Antibody Fv design against the flagellar protein FliT

FliT is a small helical chaperone of the bacterial flagellar system. The site was a largely helical surface, with a hydrophobic patch at one side, a polar stretch in the middle and charged residues at the other side. All binding outcomes here are predictions drawn from modeled target–binder complexes, with neither structures nor affinities measured.

Target: MNEKFQELKEIYQSIYNNTSEISSLIEKGVIDDIQNILDQRGVLIKKTQEITINISFSEDEKKEINNLIAKIKSIEDDNQEKMEKRKDFIKKELSKLNINQKAITAYKYEKDSDPRLIDSKE

Starting Fv: VH: QVQLQQSGAELVRPGTSVKVSCKASGYFFFNQVSQWIKQRPGQGLEWIGVIYPGAGKTDYNANFKGKATLTADKSSSIVYMQLSSLTSDDSAVYFCARGLGVLDPEFEYWGQGTTLTVSS VL: DVVMTQTPLSLPVSLGDQASISCSSSQSLVNSDGVNYLHWYLQKPGQSPKLLIYKASNRASGVPDRFSGSGSGTYFTLKISRVEAEDLGVYFCSQSLQRPLTFGGGTKLEIK

Co-folded model of the target and the binder:
């Protein structure tokens, strides 16, 4: 019980660190490096679910984890807002180009069928 | 705010299958444990099962094994419940729900419900 | 499976009255940490259920203080100190200590 709680806490701390690193990369404009961190974070999230599926924790343990999750959520919400503004900026810059560039962007978006800025494919 | 939007009402024939969706909005990815509940007219609530979309793990009420199958899309923001070999006993309102927090199974957020009518 | 039994099935009241709904379980709902995994929901006509009380006695966010929960082990009570028109509907208890999660049969609160 305590061993599983400590493991879960360490995983959420790693998710916090990854989410904070994404925030730093967005601010620096180093978008290409974000995909690897998103992939690592996905693995960590999967591990949290594997730990919690059949395990009960005390109310104090739950409060501690939920407090850390609230901190992560705050950073993630800010990251998503920053990336949405960056996506809008990029769309405006591309709209200033000729029809050929617009056609290439539309074809690429349709083929990938996902959000272009924070998606795990980026 | 977390909102759970379910797919629309279904009118289907016996022996067919149906797939109901539940989309979370305003929900961050750590609270993606999704539960499903059945409510027949004039009757109580019955727990169908739970899905942990990131891990791909499910757990079902024994009464719904073979009847219900829970899945999720890659983003884990949409979960699905498929009901197979439909009979009139499957006519009910079906809810998706999500808990208070990661480790709390209480049903704080509920979808609006999907009415399924199985008629010959 | 943990069987949940609610009484009464129907509860007619006048506005301003106190209402009391009971829920019993076939097994103790106390976890090893001393917490009771018993919850109360209200389903208003045409709506999905909404959480009122969690873990026997904690009010969910936005729930008025006229709602209170008490009890431990196998017997629990929901009280409404002054019934208002918006309190109409069906009240359900549920347990989350063991899978499958189970619900009481419901209590319909009616204004009379």
């Amino acid at each position: 019980m305590n061993e599983k709680f400590q493991e879960l806490k360490e995983i959420y701390q790693s998710i916090y660190n990854n989410t904070s690193e994404i925030s730093s990369l967005i601010e620096k404009g180093v978008i290409d490096d974000i995909q690897n961190i998103l992939d690592q974070r996905g693995v960590l999230i999967k591990k949290t679910q594997e730990i919690t599926i059949n395990i009960s924790f005390s109310e104090d343990e739950k409060k501690e984890i939920n407090n850390l999750i609230a901190k992560i959520k705050s950073i993630e919400d800010d990251n998503q807002e920053k990336m949405e503004k960056r996506k809008d900026f990029i769309k405006k810059e591309l709209s200033k180009l000729n029809i050929n560039q617009k056609a290439i962007t539309a074809y690429k978006y349709e083929k990938d069928s996902d959000p272009r800025l924070i998606d795990s494919k980026e | 705010q977390v909102q759970l939007q379910q797919s629309g009402a279904e009118l289907v024939r016996p022996g067919t299958s149906v797939k109901v969706s539940c989309k979370a909005s305003g929900y961050f990815f750590f609270n993606q444990v999704s539960q499903w509940i059945k409510q027949r007219p004039g009757q109580g609530l019955e727990w169908i099962g739970v899905i942990y979309p990131g891990a791909g793990k499910t757990d079902y009420n024994a009464n719904f094994k073979g009847k219900a199958t829970l899945t999720a899309d890659k983003s884990s923001s949409i979960v699905y419940m498929q009901l197979s070999s439909l009979t009139s006993d499957d006519s009910a309102v079906y809810f998706c729900a999500r808990g208070l927090g990661v480790l709390d199974p209480e049903f704080e957020y509920w979808g609006q419900g999907t009415t399924l009518t199985v008629s010959s | 499976d943990v069987v949940m039994t609610q009484t009464p099935l129907s509860l007619p009241v006048s506005l301003g009255d106190q209402a009391s709904i009971s829920c019993s379980s076939s097994q103790s709902l106390v976890n090893s940490d001393g917490v009771n995994y018993l919850h109360w929901y209200l389903q208003k006509p045409g709506q999905s259920p909404k959480l009122l009380i969690y873990k026997a006695s904690n009010r969910a966010s936005g729930v008025p203080d006229r709602f209170s929960g008490s009890g431990s082990g196998t017997y629990f009570t929901l009280k409404i100190s002054r019934v208002e028109a918006e309190d109409l509907g069906v009240y359900f208890c549920s347990q989350s200590l063991q899978r499958p999660l189970t619900f009481g049969g419901g209590t319909k609160l009616e204004i009379k």

Numbering is sequential along each chain, and residues without a VH or VL label belong to the target. At the start, VH F28, F29 and F30 covered the patch around Y12, I15, I45, I69 and I72. VH Y52 lay against Q49 and I53, while the backbone of VH G54 and A55 hydrogen-bonded to Q49. VH L103 sat among L8, T52, F57, K62 and I65. Salt bridges joined VH D104 to K62 and VL K55 to E59. Each mutant was compared with its parent, the best design up to that point.

VH A55R with VL K55H was predicted to bind far more weakly. The mutant could not be placed reliably on the target, so its contacts are unknown. Arginine may have crowded the turn beside Q49, and histidine, shorter than lysine and mostly neutral, would be a poor salt-bridge partner for E59.

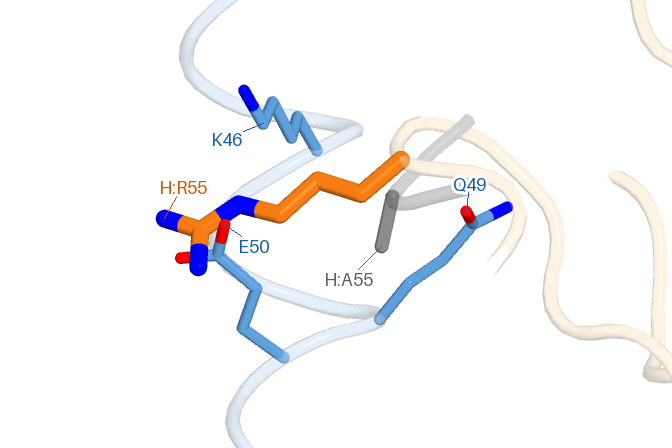
VH A55R near K46, Q49 and E50, laid onto the parent's pose, with the old side chain gray, the new one orange and target residues blue. These views use one predicted model apiece and draw its polar contacts as dashes; the discussion ignores those that don't recur across predictions.

VH F28W with VL K55H was expected to be a weaker binder. Again no dependable pose emerged. VH F28 had rested against I69 and K73, where a larger ring may fit badly, but the VL replacement shared with the previous mutant could also have been responsible.

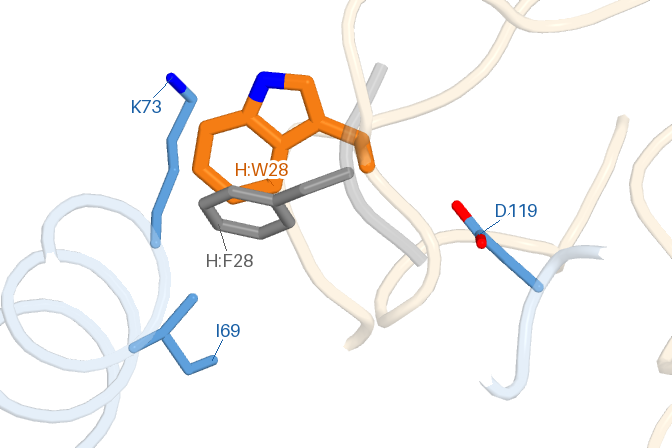
VH F28W with target I69, K73 and D119.

For VH P53V/A55Y, predicted affinity decreased sharply, and the binding mode was uncertain. VH P53 had only grazed Q49, yet proline may have shaped the CDR-H2 turn that presented backbone to it. Tyrosine also added considerable bulk to that turn.

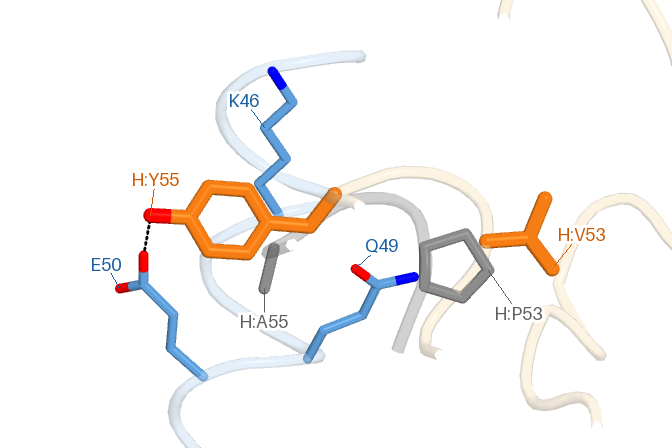
VH P53V/A55Y beside target K46, Q49 and E50.

VH Y52R/K57E was predicted to destabilize the complex greatly, with no trustworthy pose to inspect. In the parent, both the tyrosine ring and the lysine side chain had lain against I53. Arginine and glutamate probably covered this hydrophobic residue less well.

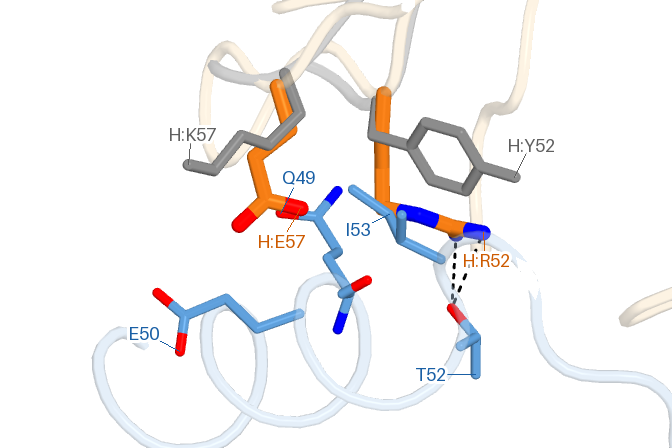
VH Y52R/K57E with target Q49, E50, T52 and I53.

VH G54L/G101N was predicted to bind more tightly and became the parent. The leucine kept the backbone hydrogen bond to Q49 and added side-chain contact with I45, K46 and Q49. In CDR-H3, asparagine hydrogen-bonded to N66, which glycine had hardly reached. VH A55 also gained contact with E50. Both replacements seemed to fill unused space, though their contributions could not be separated.

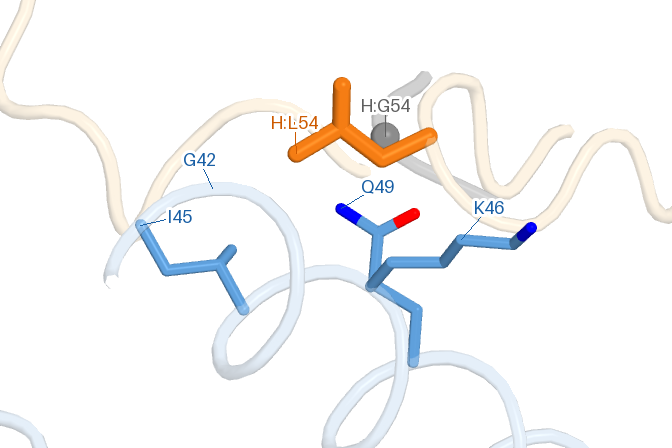
VH G54L among target G42, I45, K46 and Q49.

VH F29Y with VL V35K was expected to be a much weaker binder. Tyrosine stayed against R41 and I45 but lost I15 and E76, perhaps because its hydroxyl fitted poorly there. VH F30 lost I69 and VH L103 lost T52. The new VL lysine touched E59, as valine had, without forming a salt bridge.

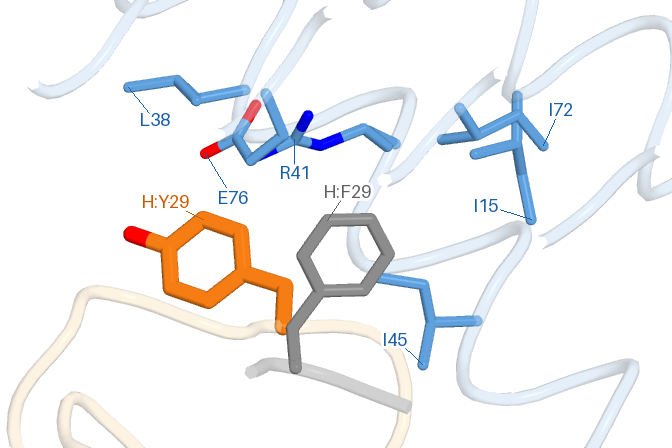
VH F29Y with target I15, L38, R41, I45, I72 and E76.

Predicted affinity decreased with VL D33V/Y37G. The pose shifted, and valine kept contact with S58 but lacked the aspartate's hydrogen bond to the E59 backbone. Glycine gave up the tyrosine's hydrogen bonds to E59 and K62. Removing a negative charge near E59 apparently did not make up for these losses.

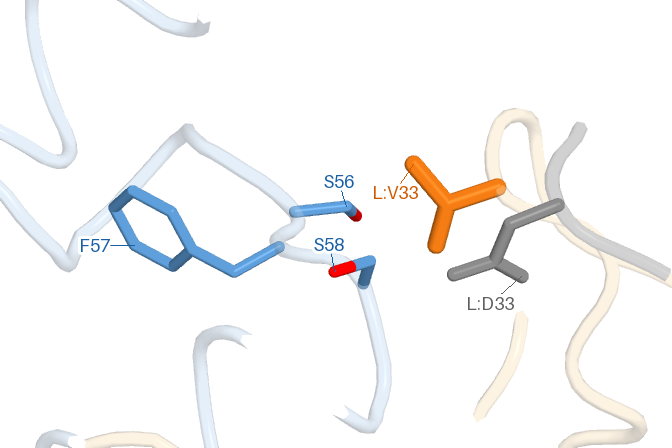
VL D33V near target S56, F57 and S58, with the parent laid onto the mutant's pose.

VH F29W/N101L was predicted to destabilize the complex. Tryptophan met I69 in place of the phenylalanine's partners I15, R41, I45 and E76, suggesting that it was too large for the same spot. Leucine still touched N66 but could not hydrogen-bond to it. VH F30 also lost I69, and VH A55 lost E50.

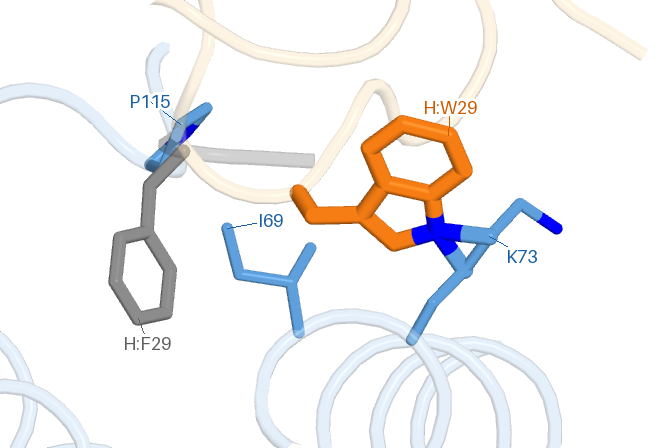
VH F29W near target I69, K73 and P115, with the parent laid onto the mutant's pose.

With VH G99P/P105D, predicted affinity increased, and both replacements were carried forward. Neither position touched the target consistently before or after, and the only contact gained was between VH L103 and L8. The contacts explain little here, although moving a proline within CDR-H3 may have favored the loop's bound shape.

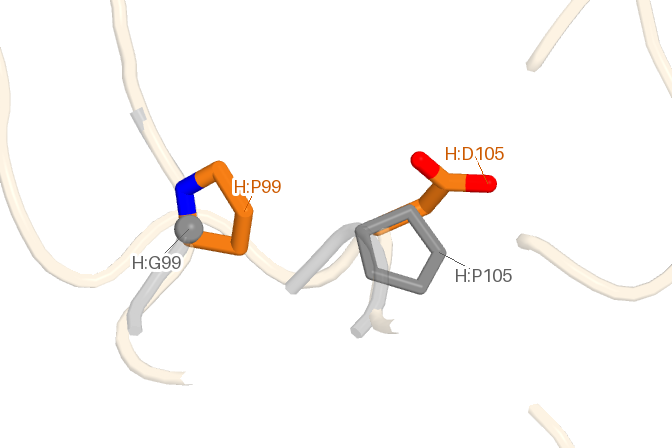
VH G99P/P105D, with no target residue close enough to be drawn.

VH Y52H/A55E was predicted to bind far more weakly. Its pose was unresolved. Histidine offered less hydrophobic surface to I53, and glutamate at the alanine's position would have put a larger, negative side chain next to E50.

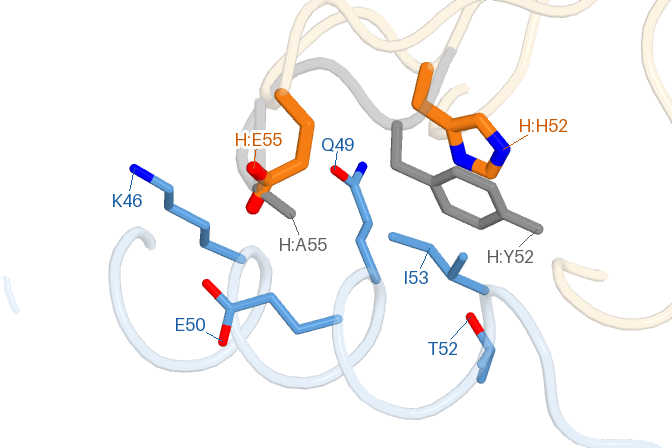
VH Y52H/A55E with target K46, Q49, E50, T52 and I53.

VH F30I/T58S was expected to be a stronger binder and took over as parent. In a shifted pose, isoleucine kept Y12 and I72 and exchanged I45 for I69, while VH L103 lost F57. Serine, like threonine, only brushed I53. The smaller, branched side chain may have seated CDR-H1 better, but it was not tested alone.

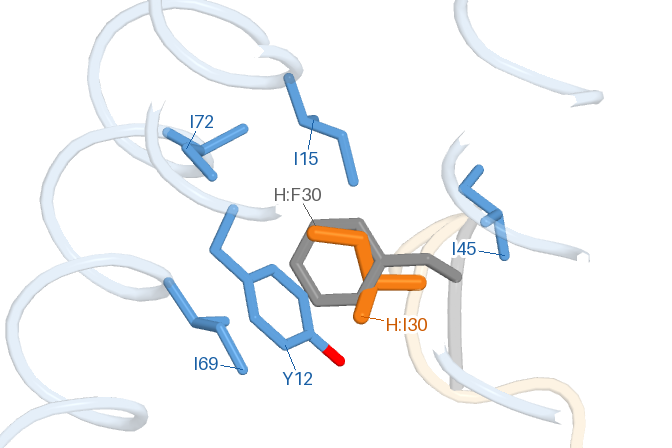
VH F30I among target Y12, I15, I45, I69 and I72.

VH I30F/L103I brought a large decrease in predicted affinity. The restored phenylalanine traded Y12 for I45, and VL Y37 lost its packing with E59. Isoleucine at VH 103 kept the leucine's partners T52, K62 and I65, so any penalty there was not evident from contacts. Branching nearer the backbone might have strained the fit.

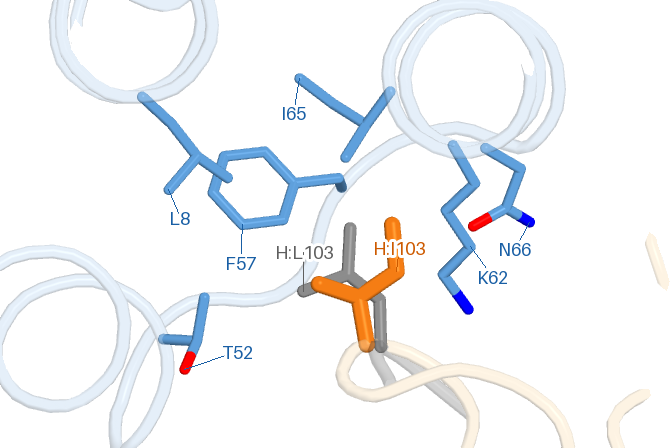
VH L103I with target L8, T52, F57, K62, I65 and N66.

VH I30F/K57Y was predicted to bind more weakly. This time phenylalanine kept the isoleucine's partners and added I15, while tyrosine stayed against I53 and hydrogen-bonded to N54. CDR-H3 gained contact with I69 and F57. However, VH F28 lost I69 and K73, and VL Y37 again lost packing with E59. The ring at VH 30 may have displaced its neighbor, at a cost that the new contacts did not repay.

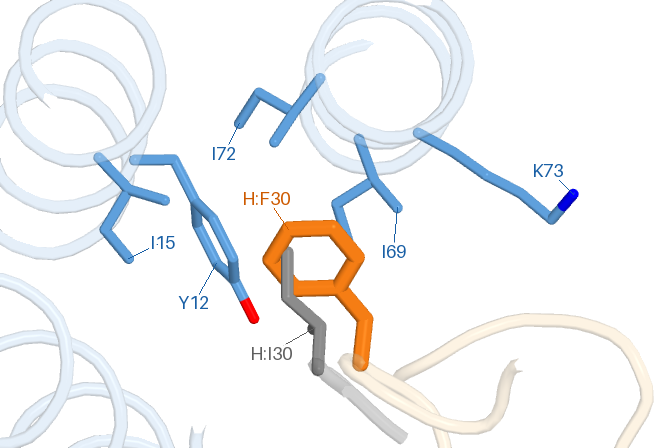
VH I30F with target Y12, I15, I69, I72 and K73.

VH V33I/Y52M left predicted affinity about unchanged, and the parent was kept. Methionine preserved contact with Q49 and I53 and added T52, suggesting that a flexible hydrophobic chain could stand in for the ring. The isoleucine made no lasting target contact, where valine had skimmed Q49. Elsewhere, VH L103 regained F57 and VL D33 lost S58.

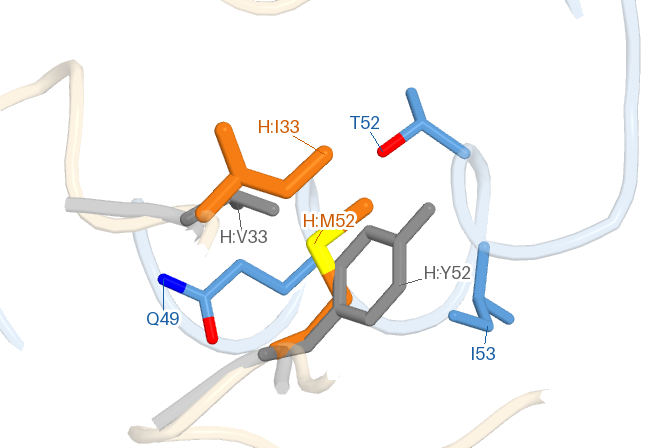
VH V33I/Y52M near target Q49, T52 and I53.

VH I30V with VL N31T was expected to bind about as well as the parent and was not adopted. Valine held Y12 and I69 but no longer reached I72, and threonine dropped a marginal contact with F57. Once more VH L103 regained F57 while VL D33 lost S58. A smaller branched residue thus seemed adequate at VH 30.

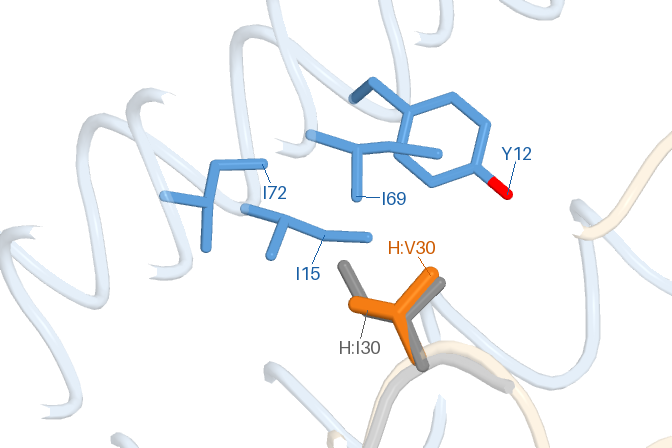
VH I30V among target Y12, I15, I69 and I72.

VH L54E/S58R was predicted neither to stabilize nor to destabilize the complex appreciably, so the parent stayed. Glutamate reproduced the leucine's contacts with I45, K46 and Q49, including the backbone hydrogen bond, probably helped by its aliphatic stem. Arginine made no sustained target contact. VH I30 gained I45, and VL Y37 lost packing with E59.

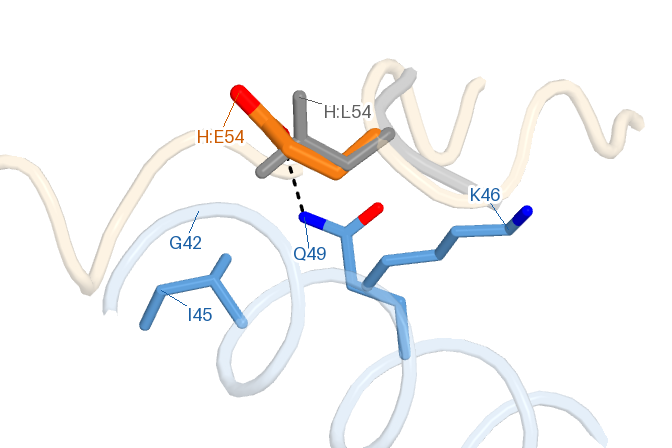
VH L54E among target G42, I45, K46 and Q49.

VH A55H/N101G was predicted to destabilize the complex substantially. Histidine kept the alanine's contacts and added K46, but glycine all but lost N66. VH F29 lost I15 and I72, and the salt bridge from VH D104 to K62 broke. These losses apparently outweighed a new backbone hydrogen bond at VH Q32 and CDR-H3 contacts with I69 and F57.

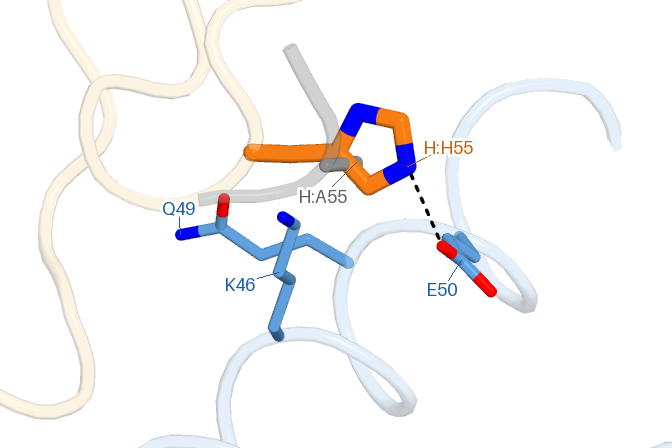
VH A55H beside target K46, Q49 and E50.

The best design carried VH F30I/G54L/T58S/G99P/G101N/P105D with VL unchanged. It was expected to be a far stronger binder than the starting Fv, and its interface was modeled with confidence.

Final Fv: VH: QVQLQQSGAELVRPGTSVKVSCKASGYFFINQVSQWIKQRPGQGLEWIGVIYPLAGKSDYNANFKGKATLTADKSSSIVYMQLSSLTSDDSAVYFCARPLNVLDDEFEYWGQGTTLTVSS VL: DVVMTQTPLSLPVSLGDQASISCSSSQSLVNSDGVNYLHWYLQKPGQSPKLLIYKASNRASGVPDRFSGSGSGTYFTLKISRVEAEDLGVYFCSQSLQRPLTFGGGTKLEIK

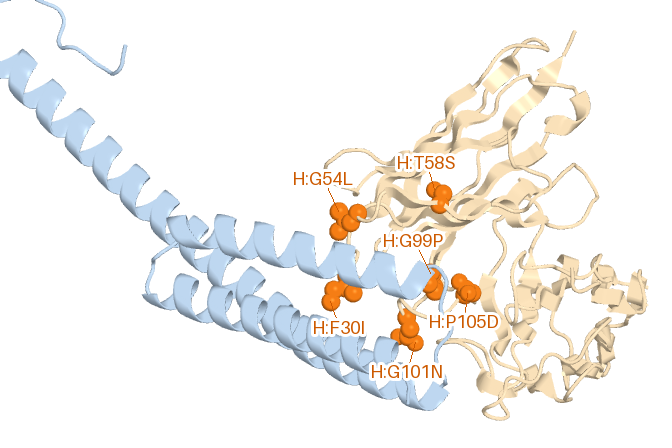
The whole final complex, with FliT pale blue, the Fv pale orange and side chains that differ from the start as orange spheres.

Because replacements came in pairs, the preferences at single positions remain inferences. Over the hydrophobic patch, the predictions favored phenylalanine at VH 28 and 29 and isoleucine or valine at VH 30. Around Q49 and I53, they favored tyrosine or methionine at VH 52, leucine or glutamate at VH 54, and alanine at VH 55, with the backbone hydrogen bonds to Q49 intact. In CDR-H3, they favored asparagine at VH 101 facing N66, leucine at VH 103 against T52, K62 and I65, and the proline and aspartate pair at VH 99 and 105. At the charged side, they favored keeping VH D104 beside K62 and VL D33, Y37 and K55 around E59.

Predicted affinity decreased in every mutant that enlarged the rings at VH 28 or 29, restored phenylalanine at VH 30, put arginine or histidine at VH 52, or removed the asparagine at VH 101 or the polar partners of E59. The most consistent thing to avoid was a larger side chain at VH 55, which accompanied a large predicted loss whether it was charged or aromatic.